# Nanobody design against a bacterial anti-sigma factor antagonist

The target was a bacterial anti-sigma factor antagonist, possibly a single domain of it.

Target sequence: MEGASVNFEIADHEIDDVTHVIELAGEVDLYTAPEFKDRLVALIDQGKRRLVVDLSRTTFIDSTTLGVLVGGVKRLRPLGGALALVCSDANILKIFEITGLDRVFPIYRTRAEALAAVAETAS

Starting nanobody: QLQLVESGGGLVQAGGSMRLSCAASGSGDIISGGWHRQAPGKQRELVAAIIEDFTTYDDSVKGRFTISRDNTKNTVYLQMNSLKVEDTAVYYCARLVFEGGEIVFYWGQGTQVTVSS

Here is the predicted structure of the unmutated complex.
Amino acid sequence: MEGASVNFEIADHEIDDVTHVIELAGEVDLYTAPEFKDRLVALIDQGKRRLVVDLSRTTFIDSTTLGVLVGGVKRLRPLGGALALVCSDANILKIFEITGLDRVFPIYRTRAEALAAVAETAS
Amino acid sequence: QLQLVESGGGLVQAGGSMRLSCAASGSGDIISGGWHRQAPGKQRELVAAIIEDFTTYDDSVKGRFTISRDNTKNTVYLQMNSLKVEDTAVYYCARLVFEGGEIVFYWGQGTQVTVSS
């Protein structure tokens, strides 16, 4: 069993045929954002339309991460899809407030809230 | 450290147009640019923001205001058309910068925009 700490992790969890959670942990930056982007794009290409990006374990994000999130919304909108975030970190939330991205995709404190919201919006 | 130079603003008649500018100089990885405004007795609110080619607007200004940038001058612009009396406020340029492992917010000094009827 591995016991090493990991600076960046990404996991995805299928909820149903069209709904998926992408969980990020650690730092999401220039060097790690390509994996996040590839995963998000692949899920959309596979037919997912209701995406939750869970940032609860994320310690840092940058402009590259913001670009991936914006790109996800741009891909989902013509398909009638939705993207929601899970985040409670005050510093990360301030980034979304300053950039206005909290008006582009809703942000929830829990995964359960985000999943409920994307089910309603995408239907 | 980042320095911001705001320009534009002043008095304009309702229905008129005005452009605000916010030039940035210095070091740091600039993540976004935007404008917030604060009317007397009100909270500061987002007006418009830009990151890469993605733009966001407050509902009260959509269709009337356009944010843009000129990367060669490291400058963001807010073109304000069809101005209304309720647009009267101090407008603050905001830049979000990644420096030394931290996200740092830089605010301009504020530019008064007054729209007369």

The target's site combined a largely hydrophobic helical surface (Leu66, Val70, Ile95, Ile98, Thr99, Leu101) with a loop carrying Phe60. Its charged residues included Glu27, Asp29, Asp62, Asp89, Lys94 and Arg103.

All structures and outcomes here were predicted by a model, and none was tested experimentally. Numbering is sequential along each chain and follows no antibody scheme.

## 1. Position 49

The first variant had glycine in place of Ala49, a CDR2 residue resting against target Thr99. The mutation was predicted to be harmless but brought no gain, so alanine stayed. Glycine only grazed Thr99, suggesting that the methyl group contributed little.

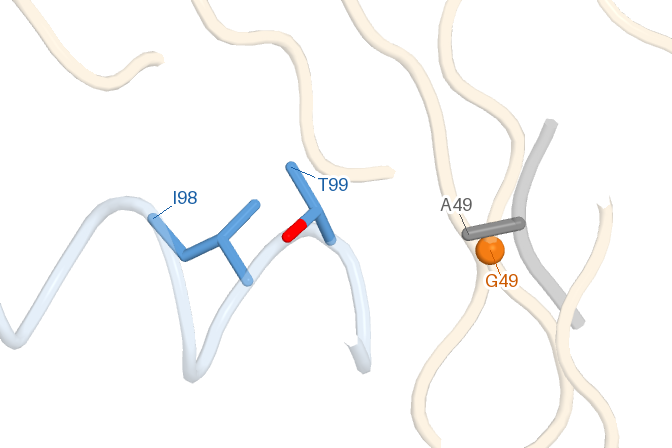
Glycine in place of Ala49 near target Ile98 and Thr99, with the old side chain gray, the new orange and the target blue. These views use one predicted model apiece and draw its polar contacts as dashes; some don't hold up in repeat predictions, and the text doesn't count them.

## 2. Positions 53 and 58

CDR2 received glutamine in place of Asp53 and glutamate in place of Asp58. The aspartates had formed salt bridges with target Lys74 and Arg103, respectively. The variant underperformed in silico and was dropped. No reliable binding mode emerged, so disrupted charge pairing was only a possible cause.

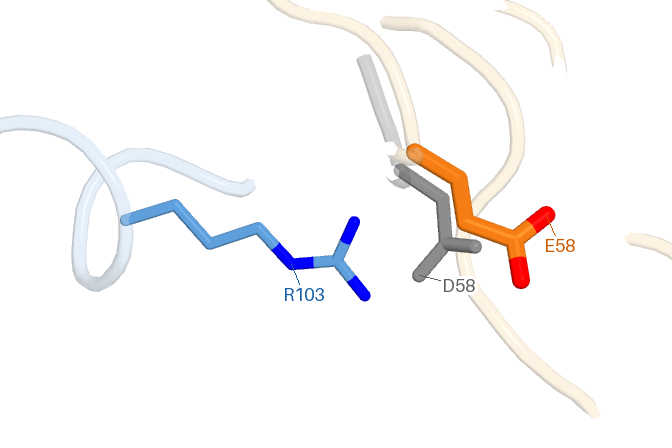
Glutamate in place of Asp58, with target Arg103.

## 3. Positions 51 and 98

This variant carried tyrosine in place of Ile51 in CDR2 and arginine in place of Phe98 in CDR3. The old residues had touched target Leu66 and Phe60, respectively. It was predicted to bind more tightly and became the best design so far.

The nanobody shifted, and its Tyr51 hydrogen-bonded to the target's Ile61 backbone while contacting Asp62, Ser63, Leu66 and Ile95. Binder Arg98 hardly reached Phe60. The broad ring and its hydroxyl offered a plausible explanation, although the two mutations were not separated.

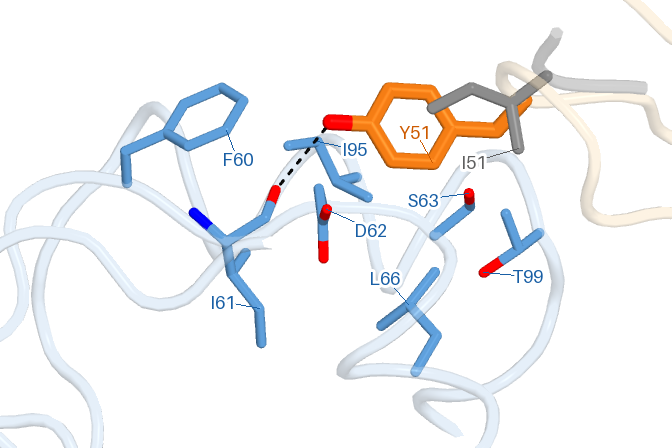
Tyrosine in place of Ile51 near target Ile61, Leu66 and Ile95, with the old binder laid onto the new pose.

## 4. Position 103

CDR3 took tyrosine in place of Ile103, which had lain against target Asn91, Lys94 and Ile95, its backbone hydrogen-bonding to the first two. The mutation was predicted to be helpful and was kept. Tyrosine made the same contacts, which left the gain unexplained.

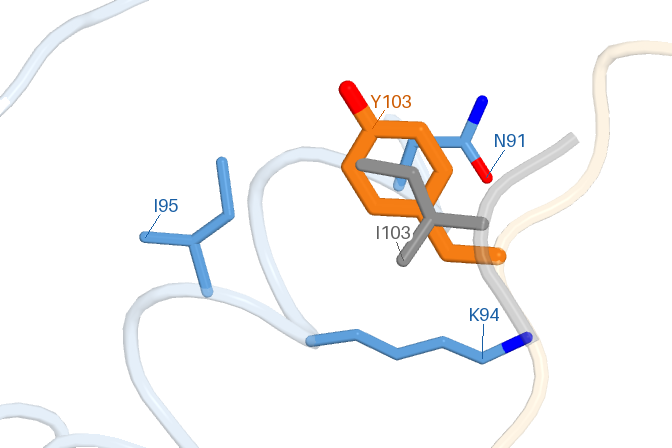
Tyrosine in place of Ile103 beside target Asn91, Lys94 and Ile95.

## 5. Positions 51 and 103

Arginine went in place of both Tyr51, which had spanned target Ile61 to Ser63, Leu66 and Ile95, and Tyr103, which had met target Asn91, Lys94 and Ile95. Predicted to bind far more weakly, the variant was discarded. It could not be placed with confidence, perhaps because charged groups were costly to bury on this surface.

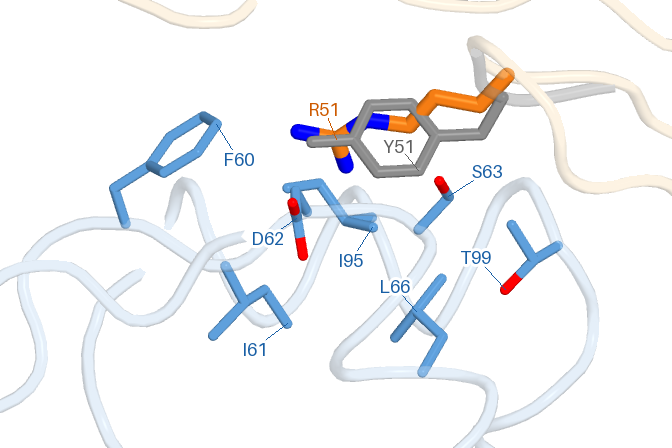
Arginine in place of Tyr51 near target Ile61 and Leu66, with the variant laid onto the earlier pose.

## 6. Position 51

This variant had isoleucine in place of Tyr51, the residue bonded to the target's Ile61 backbone and seated against Leu66 and Ile95. It underperformed badly in silico, and tyrosine stayed. In a shifted pose, isoleucine touched only target Leu66 and Leu101. This single mutation isolated the value of tyrosine, which probably lay in its longer reach and broad ring.

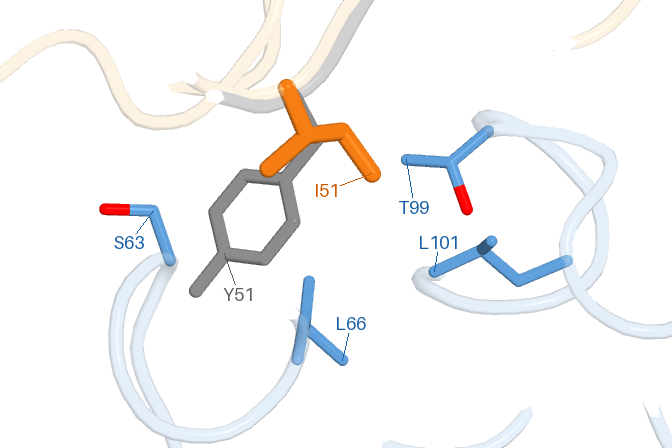
Isoleucine in place of Tyr51 near target Leu66 and Leu101, with the old binder laid onto the new pose.

## 7. Positions 52, 56 and 102

The mutations were glycine in place of Glu52, asparagine in place of Thr56 and arginine in place of Glu102. In CDR2, Glu52 had hydrogen-bonded to target Ser63 beside acidic Asp62, and Thr56 to the target's Thr99 backbone. In CDR3, Glu102 had brushed target Asn91. Together they were predicted to be helpful, and all were carried forward.

Asparagine kept the backbone bond, glycine made little contact, and arginine sat near the like charge of target Lys94. Relief of repulsion from Asp62 may have outweighed these costs, but no mutation was tested alone.

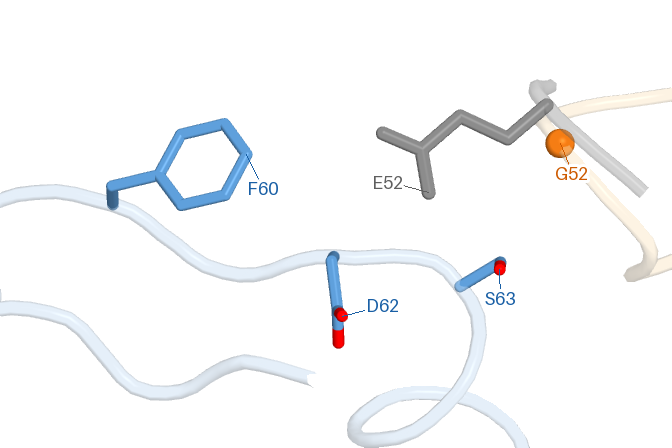
Glycine in place of Glu52 beside target Asp62 and Ser63.

## 8. Positions 49, 51 and 54

CDR2 received tryptophan in place of Ala49, threonine in place of Tyr51 and histidine in place of Phe54. All three had touched target Thr99, and both rings had also covered Ser63 and Leu66. Predicted binding was much weaker, and the variant was rejected.

The pose moved: tryptophan met target Ile98 and Thr99, histidine retained only Val70, and threonine had no lasting partner. Lost hydrophobic coverage was a likely cause.

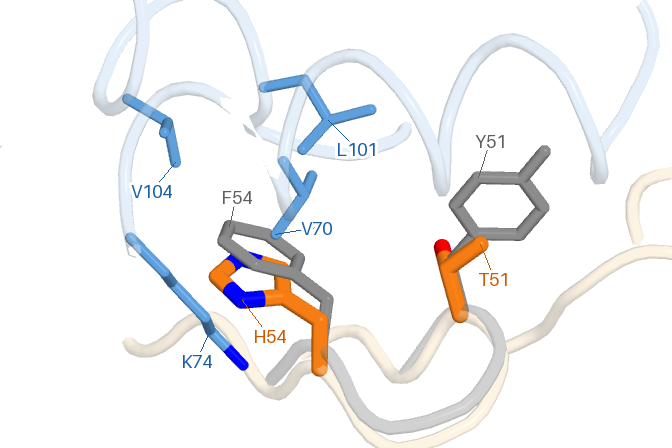
Threonine in place of Tyr51 and histidine in place of Phe54, with target Val70 and Leu101 and the old binder laid onto the new pose.

## 9. Positions 33, 96 and 103

Next came aspartate in place of Gly33 in CDR1, with arginine in place of Leu96 and phenylalanine in place of Tyr103 in CDR3. Glycine had skimmed target Ile98, leucine had contacted Lys94, Ile95 and Ile98, and tyrosine Asn91, Lys94 and Ile95. The variant underperformed greatly in silico and was set aside. No dependable pose emerged; new charges facing the target's isoleucines may have been responsible.

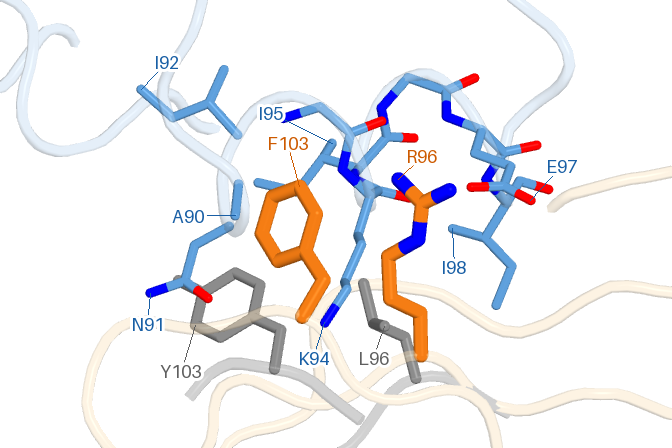
Phenylalanine in place of Tyr103 and arginine in place of Leu96 near target Ile95 and Ile98, laid onto the earlier pose.

## 10. Positions 28 and 103

This variant paired tyrosine in place of Gly28, a CDR1 residue without stable contacts, with alanine in place of Tyr103, which had rested on target Asn91, Lys94 and Ile95. It outperformed the best design so far in silico and replaced it.

Binder Tyr28 found no steady partner, while Ala103 still touched Ile95 and bonded to Asn91 through its backbone. As the pose shifted, binder Ile31 gained target Phe60 and Asp62, and framework His36 bonded to the target's Ile98 backbone, though binder Tyr51 lost its bond to Ile61. The smaller side chain may have permitted this reseating.

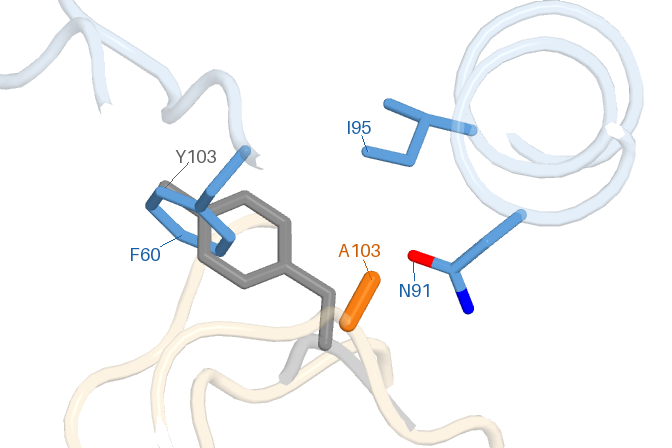
Alanine in place of Tyr103 near target Asn91 and Ile95, with the old binder laid onto the new pose.

## 11. Positions 52 and 101

The binder took arginine in place of Gly52, which had grazed target Ser63, and asparagine in place of Gly101, a CDR3 residue just reaching target Glu27, Thr59 and Phe60. The pair was predicted to be very harmful and was not kept.

Arginine added no contact, and the asparagine's backbone bonded to target Asn91, but the pose moved and binder Ile31 and His36 lost their recent gains. Either glycine may have supplied necessary flexibility.

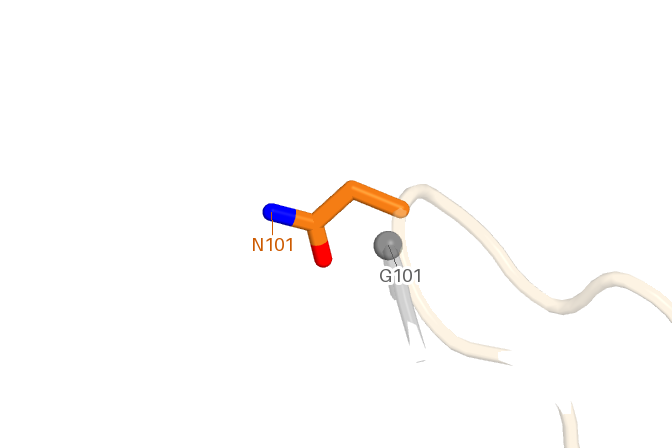
Asparagine in place of Gly101, with the old binder laid onto the new pose and no target residue close enough to draw.

## 12. Positions 49, 98 and 102

This variant had arginine in place of Ala49, lysine in place of Arg98 and histidine in place of Arg102. Alanine had touched target Thr99. By now, binder Arg98 formed salt bridges with target Glu27 and Asp29, and binder Arg102 with Asp89. The variant was predicted to bind far more weakly and was dropped. Its placement was uncertain, leaving crowding at Thr99 and weakened charge pairing as possible reasons.

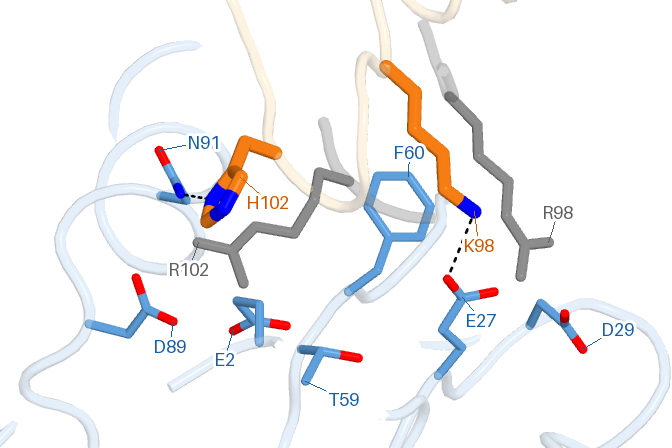
Lysine in place of Arg98 and histidine in place of Arg102, with target Glu27, Asp29 and Asp89.

## 13. Positions 32 and 103

Threonine went in place of Ser32, a CDR1 residue brushing target Thr99, and glutamine in place of Ala103, which had met target Asn91 and Ile95. In silico the variant underperformed by a wide margin, so neither was retained.

Threonine settled against Thr99, and glutamine reached target Phe60 and the Ile61 backbone. However, binder Arg102 lost its bonds to target Thr59 and Asp89, suggesting that the new contacts displaced more useful ones.

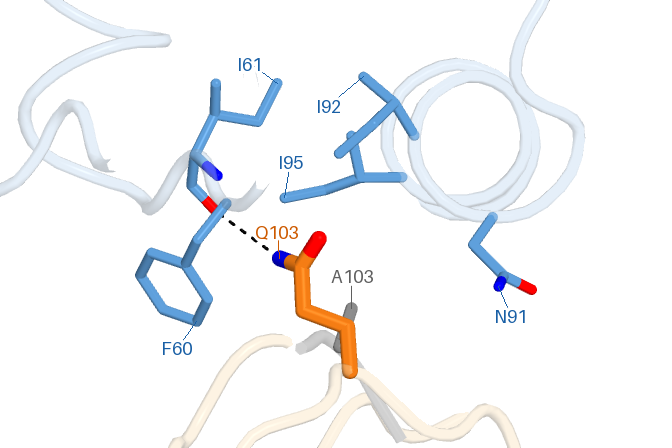
Glutamine in place of Ala103 near target Phe60, Ile61 and Asn91.

## 14. Positions 51 and 101

The mutations were valine in place of Tyr51, then lying against target Leu66 and Leu101, and leucine in place of Gly101, near target Glu27, Thr59 and Phe60. They were predicted to be strongly harmful and were discarded.

Valine touched target Ser63, Leu66 and Thr99, while leucine gained nothing. Binder Arg98 and Arg102 lost packing with target Asp29 and bonding to Thr59, respectively. Either the missing ring or a disturbed CDR3 could have been responsible.

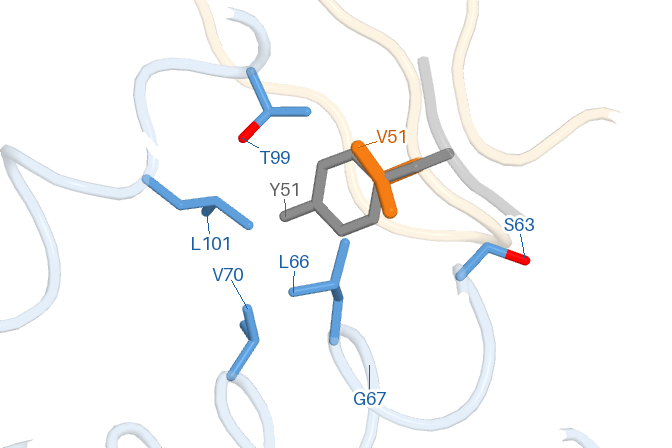
Valine in place of Tyr51 near target Ser63, Leu66 and Thr99.

## 15. Position 102

Glutamine stood in place of Arg102, which had paired with target Asp89, bonded to the Thr59 backbone and touched Asn91. The variant was predicted to bind more weakly, so arginine remained. Glutamine hydrogen-bonded to Asn91, but neighboring CDR3 contacts fell away. A shorter, neutral side chain apparently could not make up for the salt bridge.

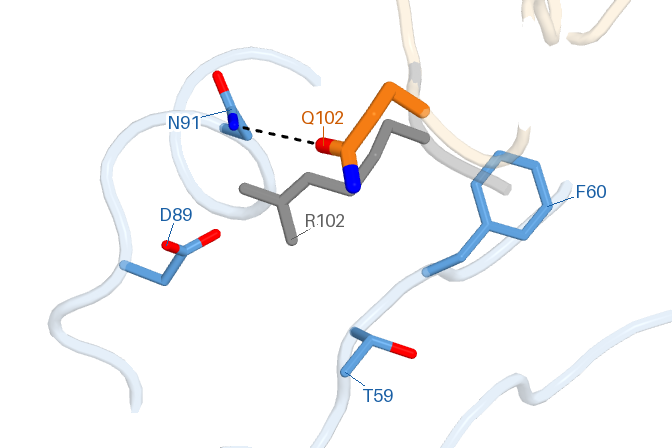
Glutamine in place of Arg102 near target Thr59, Asp89 and Asn91.

## 16. Position 105

CDR3 received glutamine in place of Phe105, whose ring had covered target Lys94, Ile95 and Ile98. The mutation was predicted to be harmful and was rejected. Glutamine kept only Ile98, probably because a polar amide matched this helix face poorly.

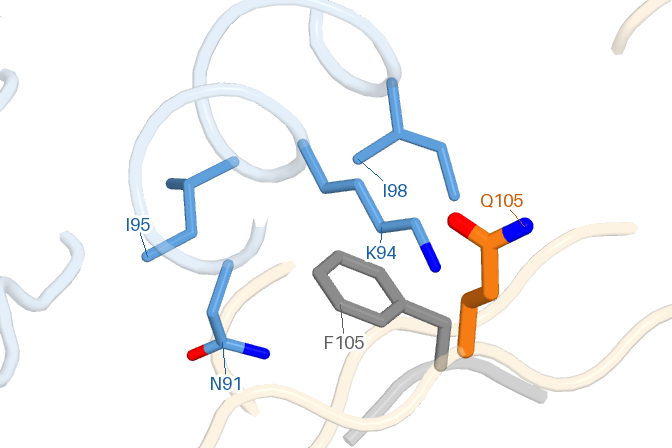
Glutamine in place of Phe105 beside target Lys94, Ile95 and Ile98.

## The resulting design

Variant 10 was the best overall and was predicted to bind far more tightly than the starting nanobody. It carried the new residues Tyr28, Tyr51, Gly52, Asn56, Arg98, Arg102 and Ala103.

Final sequence: QLQLVESGGGLVQAGGSMRLSCAASGSYDIISGGWHRQAPGKQRELVAAIYGDFTNYDDSVKGRFTISRDNTKNTVYLQMNSLKVEDTAVYYCARLVREGGRAVFYWGQGTQVTVSS

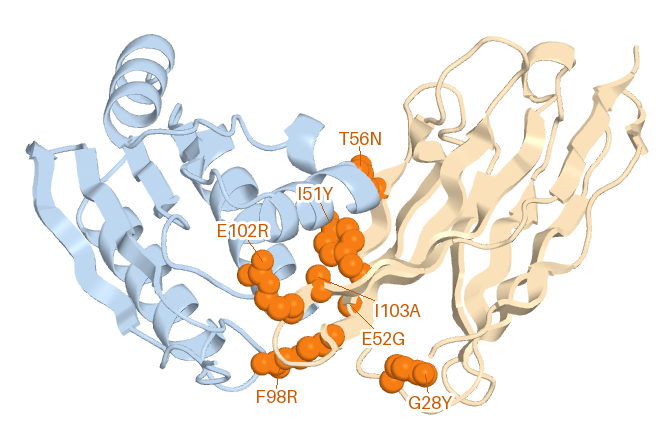
The final complex, with the target pale blue, the binder pale orange and side chains differing from the start as orange spheres.

## What the predictions favored

The predictions favored aromatic cover for the target's helices: tyrosine at binder position 51 against Leu66 and Leu101, and phenylalanine at 105 against Ile95 and Ile98. Binder Ala49, Phe54 and Leu96 extended the nonpolar contact, while His36 and Asn56 bonded to the target's backbone. Arginines at binder positions 98 and 102 matched target Glu27, Asp29 and Asp89. Single mutations supported Tyr51, Arg102 and Phe105 most directly.

Combined mutations suggested, less certainly, keeping binder positions 52, 101 and 103 small in the final pose. The predictions disfavored shrinking the ring at 51, making 105 polar, neutralizing 102 and, tentatively, placing charges against the hydrophobic patch at 33, 49, 51 or 96.